User: The target is a DUF4176 domain-containing protein from Bombilactobacillus.

Target sequence: MEHILPLGSIVHIKTDTQTDYMIVNRAALYQEGKQVGYFDYAAVIYPDGLNANNELTFFNREDITRVLFTGYINQVERELIRDYDQIVADSGYPKLPSH

Starting binder: GKKVPHPAYVPLPLKGRLYFFPVIFPIEEDDDSEASKALLKAAKENVAASQKAMKLQYSGKGTKEEYEKAKKEALKKAAVFQKALKKHLKSLPQ

This is the structural model for those sequences.
């Protein structure tokens, strides 16, 4: 089972293998019509960052094709990584499929 | 109308710690419905309570009683926000 990556990690994803995505949110809630679910990640384009429209790219662990950089991990982050699957299972929000 | 993004948090307890998950939800800028007003109020209170709990949890400053009170308040405001969000979503046109 692949562990959740820390914030600040830079990755490539299946749908856009040429763009560096920097992870800025995890368990990111997304409104799809009248429903809310979550993706494992929301990211911005690196190095540009968050744009004026606050646009984020949403994807899941299984969408990652390459990890270019792993973000900072302190003690609190190690605990979050250990507990992430339980936390999202307890959230009551469904995991949204990537496309 | 133009959709305006608004922030909130979903704090989830696990093993004595709260994990704060950000959410961004849109509201049409010309939406004056009671459901949207209630949602915006709940989101603002949710953000304030969540940020207070985050600062106490990570700084280590404050008493255990202050932290426990902030944690309970954040969970209470999150429940109100989530209920308001569901009501808002149900009010959207088909």
């Amino acid at each position: 089972m692949e562990h959740i990556l820390p914030l600040g990690s830079i990755v490539h994803i299946k749908t856009d293998t040429q763009t560096d995505y920097m992870i800025v949110n995890r368990a990111a809630l997304y409104q799809e019509g009248k429903q809310v679910g979550y993706f494992d990640y929301a990211a911005v384009i690196y190095p540009d960052g968050l744009n004026a429209n606050n646009e984020l790219t949403f994807f899941n662990r299984e969408d990652i094709t390459r990890v270019l950089f792993t973000g900072y991990i302190n003690q609190v982050e190690r605990e979050l990584i250990r507990d992430y699957d339980q936390i999202v299972a307890d959230s009551g929000y469904p995991k949204l499929p990537s496309h | 109308g133009k959709k305006v993004p608004h922030p909130a948090y979903v704090p989830l307890p696990l093993k004595g710690r709260l994990y704060f998950f950000p959410v961004i939800f849109p509201i049409e800028e010309d939406d004056d419905s009671e459901a949207s007003k209630a949602l915006l109020k709940a989101a603002k209170e949710n953000v304030a309570a969540s940020q207070k709990a985050m600062k106490l949890q990570y700084s280590g400053k404050g008493t255990k009683e202050e932290y426990e009170k902030a944690k309970k308040e954040a969970l209470k405001k999150a429940a109100v926000f989530q209920k308001a969000l569901k009501k808002h979503l149900k009010s959207l046109p088909q």

All structures and outcomes here are computed predictions, with no binding measurements behind them.

The first mutation is F25K, on the binder's second strand, where F25 only grazes target Q31. What happens?

Reply: It scores below the starting binder, which remains the reference. The model cannot place this design on the target with confidence, so there are no contacts to interpret.

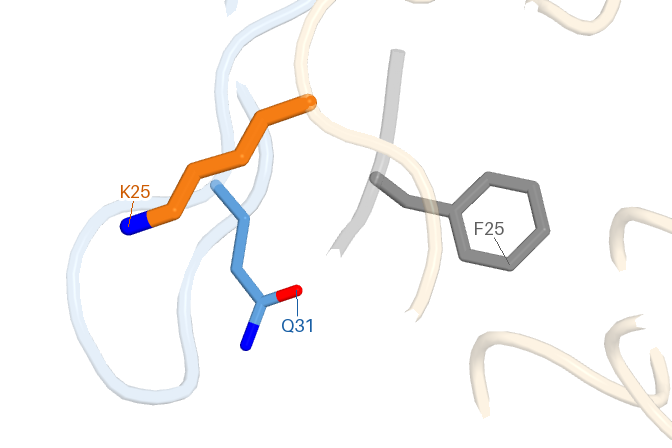
F25K beside target Q31, with the old side chain in gray, the new one in orange and target residues in blue. These views use one predicted model apiece and draw its polar contacts as dashes; the discussion ignores those that don't recur across predictions.

User: What about R17S with L89I? R17, on the second strand, forms a salt bridge with target E79, and L89, on the second helix, rests against target Q31 and K34.

Reply: Predicted binding is reduced, and neither is kept. Again no reliable placement emerges. Serine cannot form the salt bridge and isoleucine branches closer to the backbone, but either change could be responsible.

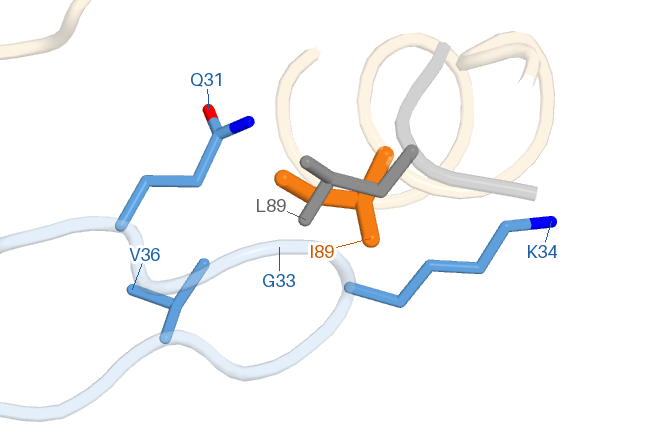
L89I with target Q31, G33, K34 and V36.

User: L12, on the first strand, touches target I87 and S91. How does L12F do?

Reply: The mutation is predicted to be neutral and is not retained. Phenylalanine keeps both contacts and also reaches target Y93, so there seems to be room for a ring but little reward.

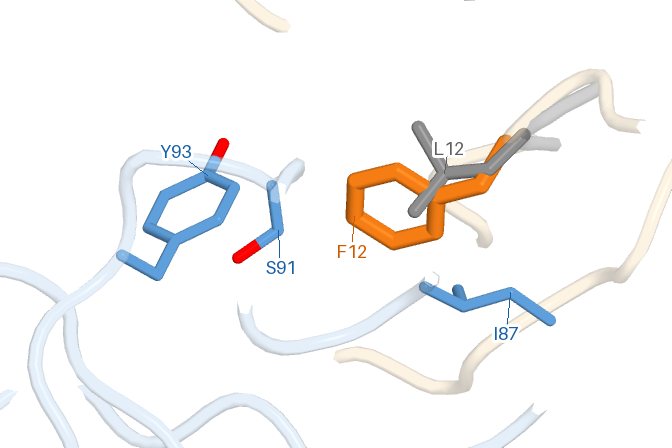
L12F with target I87, S91 and Y93.

User: And P26F, where the second-strand proline lies against target Q31?

Reply: It scores far above the reference and replaces it. F26 contacts target Y30 and Q31, with a backbone hydrogen bond to Q31. Binder I24 also gains a backbone bond with Q31, and L92 settles against target K34. Proline lacks a backbone NH and restricts strand shape, so replacing it probably helps the strands pair while the ring adds packing.

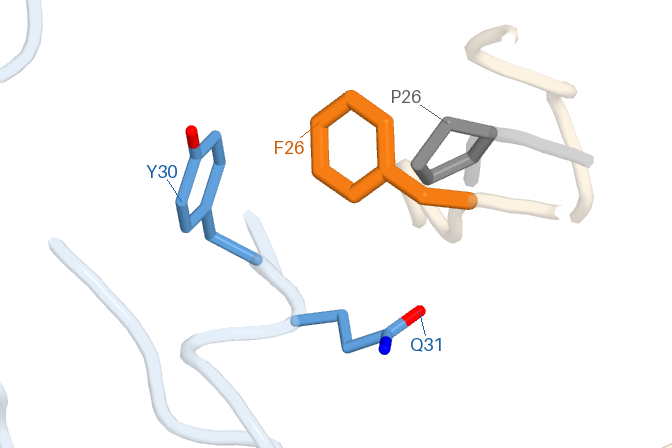
P26F with target Y30 and Q31.

User: Suppose L12I is combined with F25T. L12 meets target I87 and S91, and F25 brushes target Q31.

Reply: The predicted effect is negative, so both are dropped. I12 keeps the same partners and T25 remains marginal, but binder F26 loses its packing against Q31. Position 25 may support its neighbor, though this pair does not isolate it.

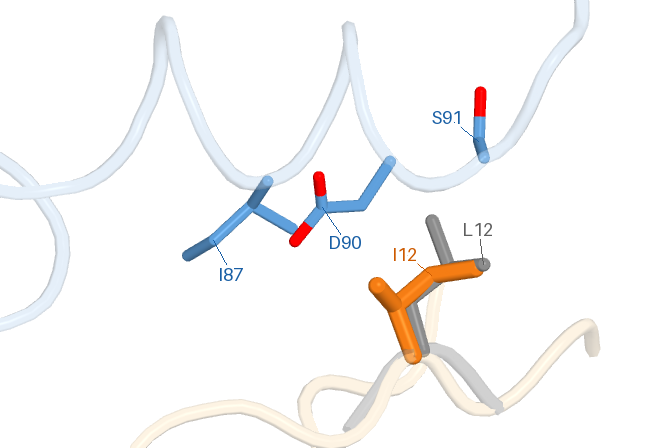
L12I with target I87, D90 and S91.

User: F26 contacts target Y30 and Q31 and hydrogen-bonds to Q31 through the backbone. What does F26Y do?

Reply: It is predicted to be harmful, and F26 stays. Tyrosine keeps that bond but loses the packing, and binder I24 loses its backbone bond with Q31. The added hydroxyl may stop the ring from seating well.

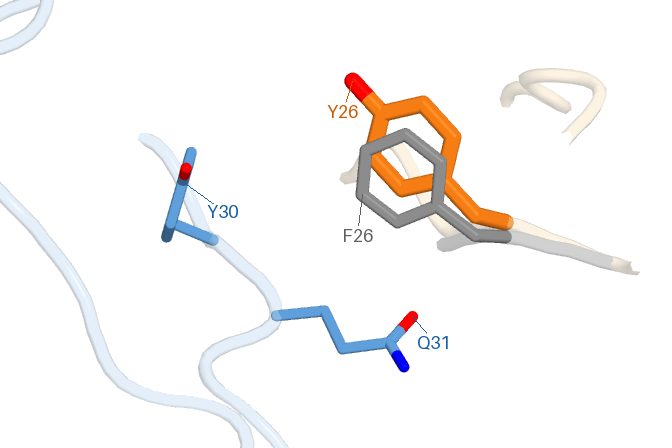
F26Y with target Y30 and Q31.

User: How about L89A, where the leucine leans on target Q31 and K34?

Reply: Predicted binding is sharply reduced, so L89 stays. Alanine still touches both, and new contacts appear elsewhere, but binder V10 loses target L29, L14 loses target I87, and P22 loses its backbone bond with L29. Leucine's size and shape may help hold the wider interface in position.

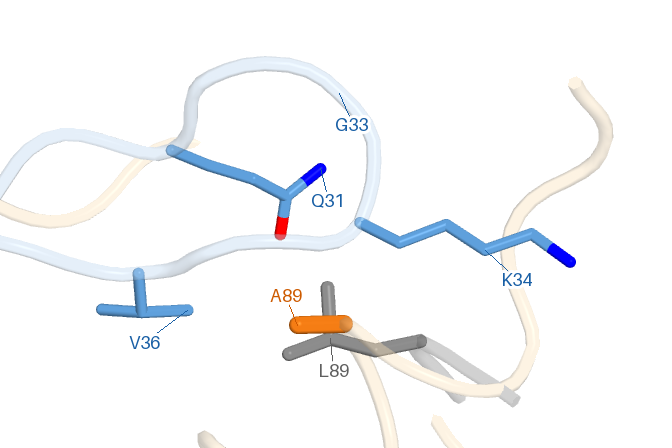
L89A with target Q31, G33, K34 and V36.

User: Take L14H with Q82M. L14, on the first strand, touches target D83 and I87. Q82, on the second helix, hydrogen-bonds to target Y93.

Reply: The pair is predicted to be beneficial and becomes the reference. H14 hydrogen-bonds to D83 and contacts D83, Q86 and I87, while M82 only skims Y93. Binder V10 now reaches Y93, and R17 reaches target V76. Histidine plausibly suits this partly acidic patch, but the credit cannot be divided.

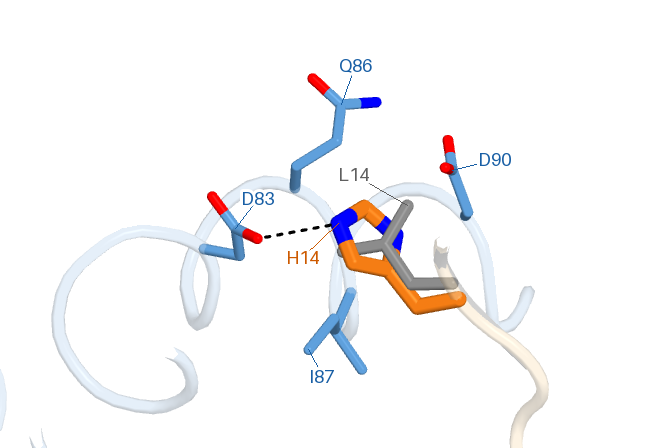
L14H with target D83, Q86, I87 and D90.

User: K90, on the second helix, hardly meets target K34. What comes of K90E?

Reply: Predicted binding is unchanged, and K90 stays. Glutamate is just as peripheral, probably too loosely engaged for the opposite charge to matter.

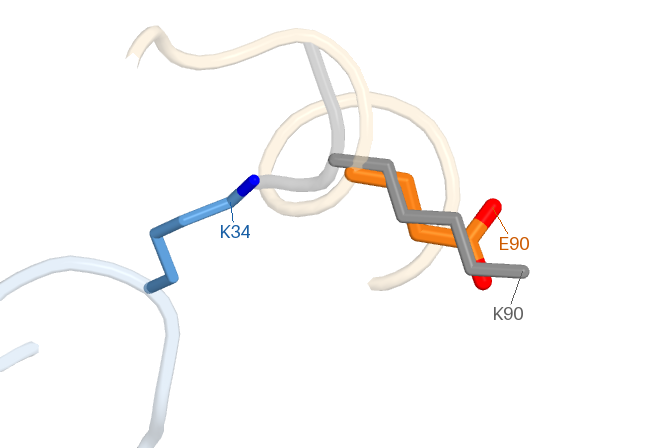
K90E with target K34.

User: In this reference, F25 rests against target Q31. What about F25I?

Reply: It scores far below the reference and is discarded. Isoleucine scarcely reaches Q31, and binder L89 loses target Q35. Every design replacing F25 has fared worse, suggesting that the ring supports the local structure beyond its modest target contact.

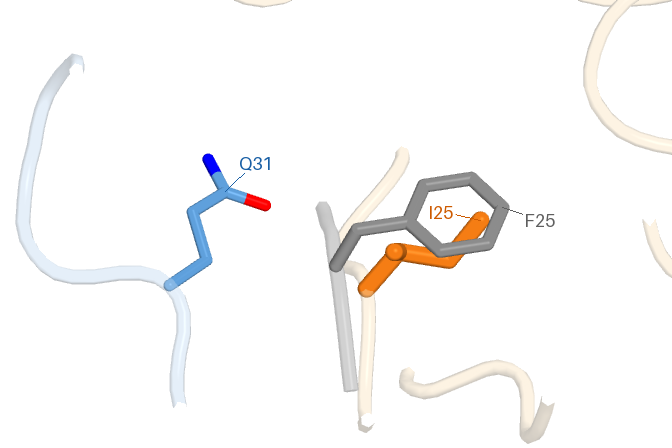
F25I with target Q31.

User: V23, on the second strand, sits against target L29. How does V23W fare?

Reply: The predicted effect is strongly negative, so valine stays. Tryptophan touches L29 and target V36, but binder I24 loses its backbone bond with Q31, F26 its packing on Q31, and L89 its contact with Q35. The bulky ring probably pushes the neighboring segments out of position.

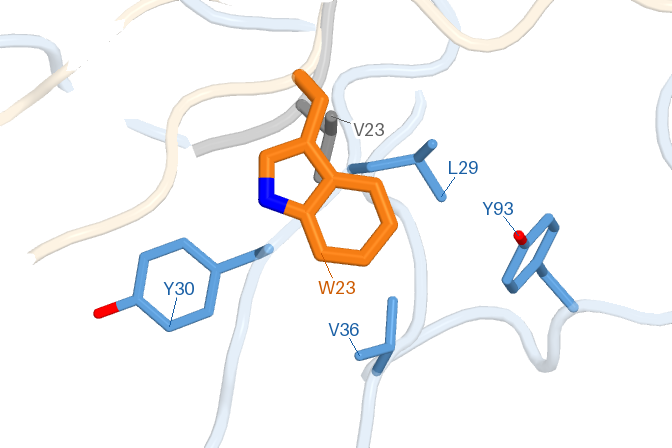
V23W with target L29, Y30, V36 and Y93.

User: And P22M? This second-strand proline touches target N25 and shares a backbone hydrogen bond with target L29.

Reply: It is predicted to be helpful and gives a new reference. M22 keeps the backbone bond and gives up N25, while binder I24 gains contact with target Y30. As at position 26, removing proline may let the strand lie more comfortably along the target.

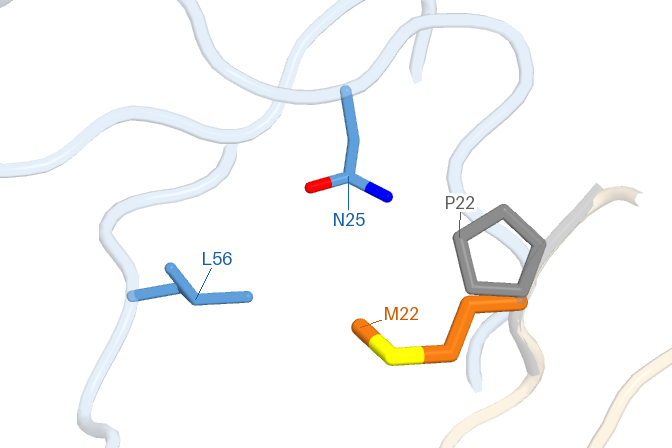
P22M with target N25 and L56.

User: What about H14K with K90E? H14 hydrogen-bonds to target D83 and touches D83 and I87, while K90 grazes target K34.

Reply: Together they are predicted to be harmless, but neither is adopted. K14 contacts D83, Q86 and I87 without the hydrogen bond, and E90 stays marginal. That bond appears dispensable, at least with a positive side chain near D83.

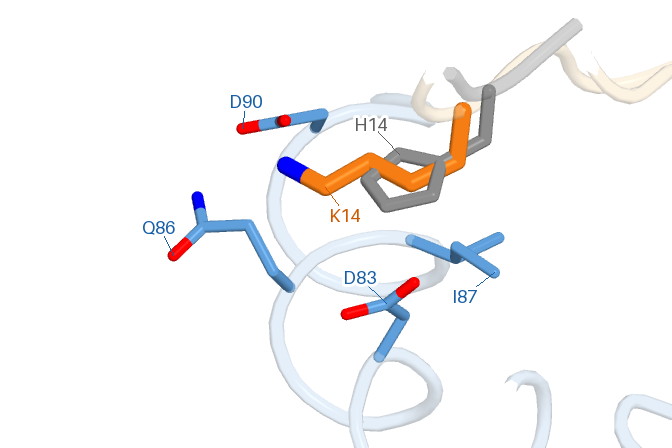
H14K with target D83, Q86, I87 and D90.

User: And K90E alone on this reference, where K90 again just skims target K34?

Reply: It scores level with the reference and is left out. E90 still hardly touches K34, consistent with charge mattering little here.

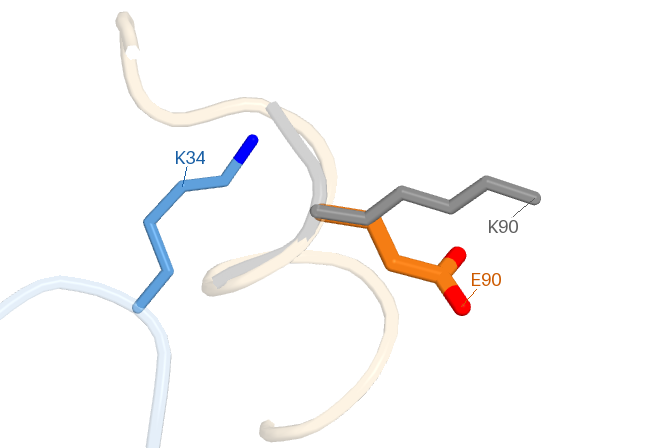
K90E with target K34.

User: Consider Y19R with V23A. Y19, on the second strand, lies against target L80 and I87, and V23 against target L29.

Reply: The combination is predicted to be strongly deleterious and is dropped. The binder shifts, leaving R19 just brushing target V76 and A23 just brushing L29. Binder R17 loses its salt bridge, I24 loses Y30 and L92 its packing on K34, although M82 gains Y93. Arginine likely suits the hydrophobic patch poorly, but alanine may contribute too.

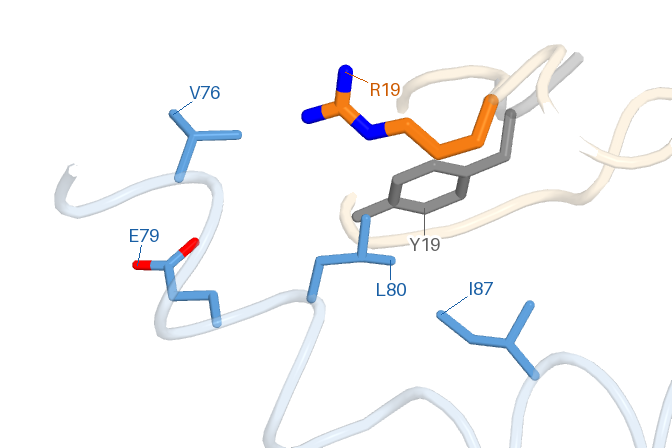
Y19R with target V76, E79, L80 and I87.

User: What if V23A comes with M82Q? V23 contacts target L29, and M82 grazes target Y93.

Reply: This design scores below the reference, which stands. A23 still touches L29, and Q82 regains its hydrogen bond to Y93. Despite some gains elsewhere, binder V10 loses Y93, R17 its salt bridge and I24 its contact with Y30. Both V23A designs lose those last two, hinting that alanine is too small, though it is never tested alone.

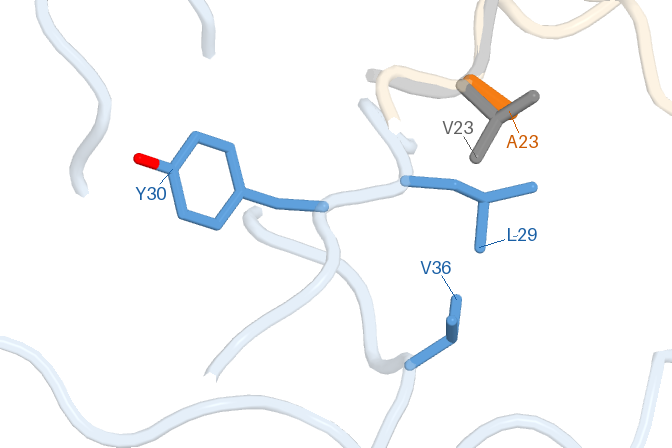
V23A with target L29, Y30 and V36.

User: How does V23D compare, again replacing the valine against target L29?

Reply: Predicted binding is greatly reduced, and V23 stays. The binder moves, with D23 hydrogen-bonding to target N25 and pairing with the L29 backbone. Binder F21 finds new hydrophobic contacts, but M22 and I24 lose their backbone bonds with L29, and R17 its salt bridge. A charge at this nonpolar spot probably disrupts the strand alignment.

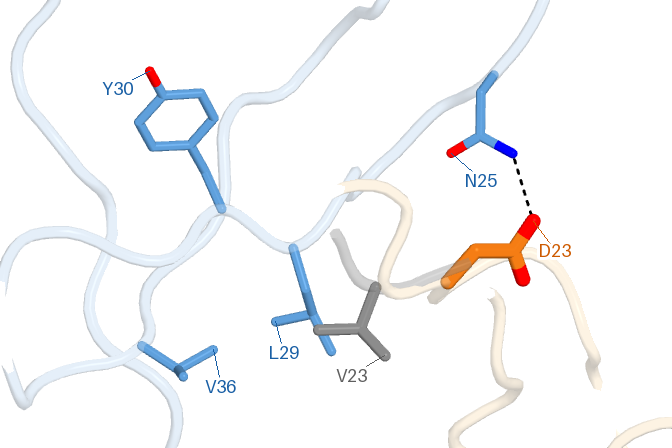
V23D with target N25, L29, Y30 and V36.

User: K15, in a binder loop, forms a salt bridge with target D83 but lies near the like-charged target R82. What about K15D?

Reply: The predicted effect is neutral, and K15 stays. Aspartate loses the bridge and sits near the like-charged D83 instead. With both charges on this patch, either residue may be a compromise.

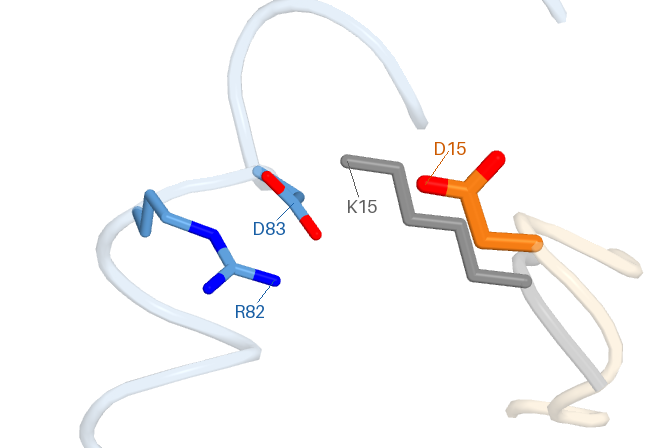
K15D with target R82 and D83.

User: S36, on the first helix, has no consistent target contact. What does S36A do?

Reply: Predicted binding is unchanged, so it is not kept. Alanine makes no lasting contact either, as expected away from the interface.

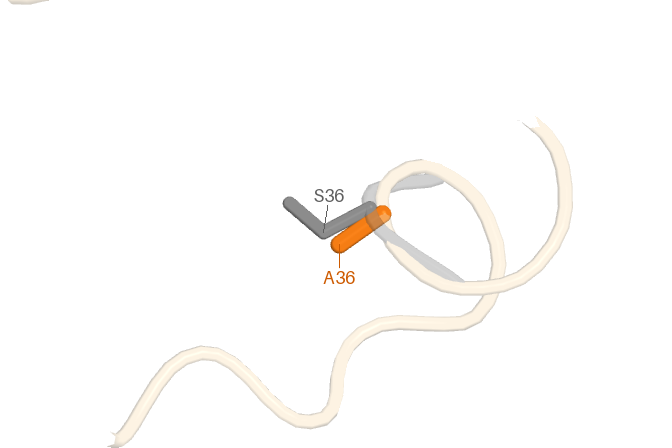
S36A, with no target residue close enough to be drawn.

User: Which design is best overall, and what does this target want?

Reply: The best carries L14H, P22M, P26F and Q82M. It scores far above the starting binder, with a confidently predicted interface.

Final binder: GKKVPHPAYVPLPHKGRLYFFMVIFFIEEDDDSEASKALLKAAKENVAASQKAMKLQYSGKGTKEEYEKAKKEALKKAAVFMKALKKHLKSLPQ

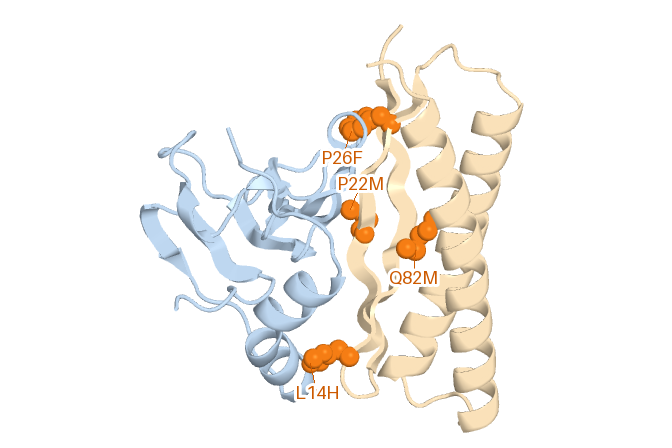
The final complex, with the target in pale blue, the binder in pale orange and side chains that differ from the start as orange spheres.

The predictions favor a binder strand that pairs with the target backbone at L29 and Q31, through binder positions 22, 24 and 26. Methionine at 22 and phenylalanine at 26 are preferred to proline. They also favor a compact hydrophobic valine at 23 against target L29, phenylalanine at 25, and leucine at 89 against target Q31, K34 and Q35.

Along the target's helix, the favored design covers I87 with binder L12, H14, Y19 and F21, and pairs binder R17 with target E79, though R17 and Y19 are changed only alongside other mutations. Position 12 accepts phenylalanine, 14 accepts histidine or lysine, and changes at 15, 36 and 90 matter little.

The predictions argue against tryptophan or aspartate at 23, lysine or isoleucine at 25, tyrosine at 26 and alanine at 89. An added contact is unlikely to pay when it costs the backbone pairing.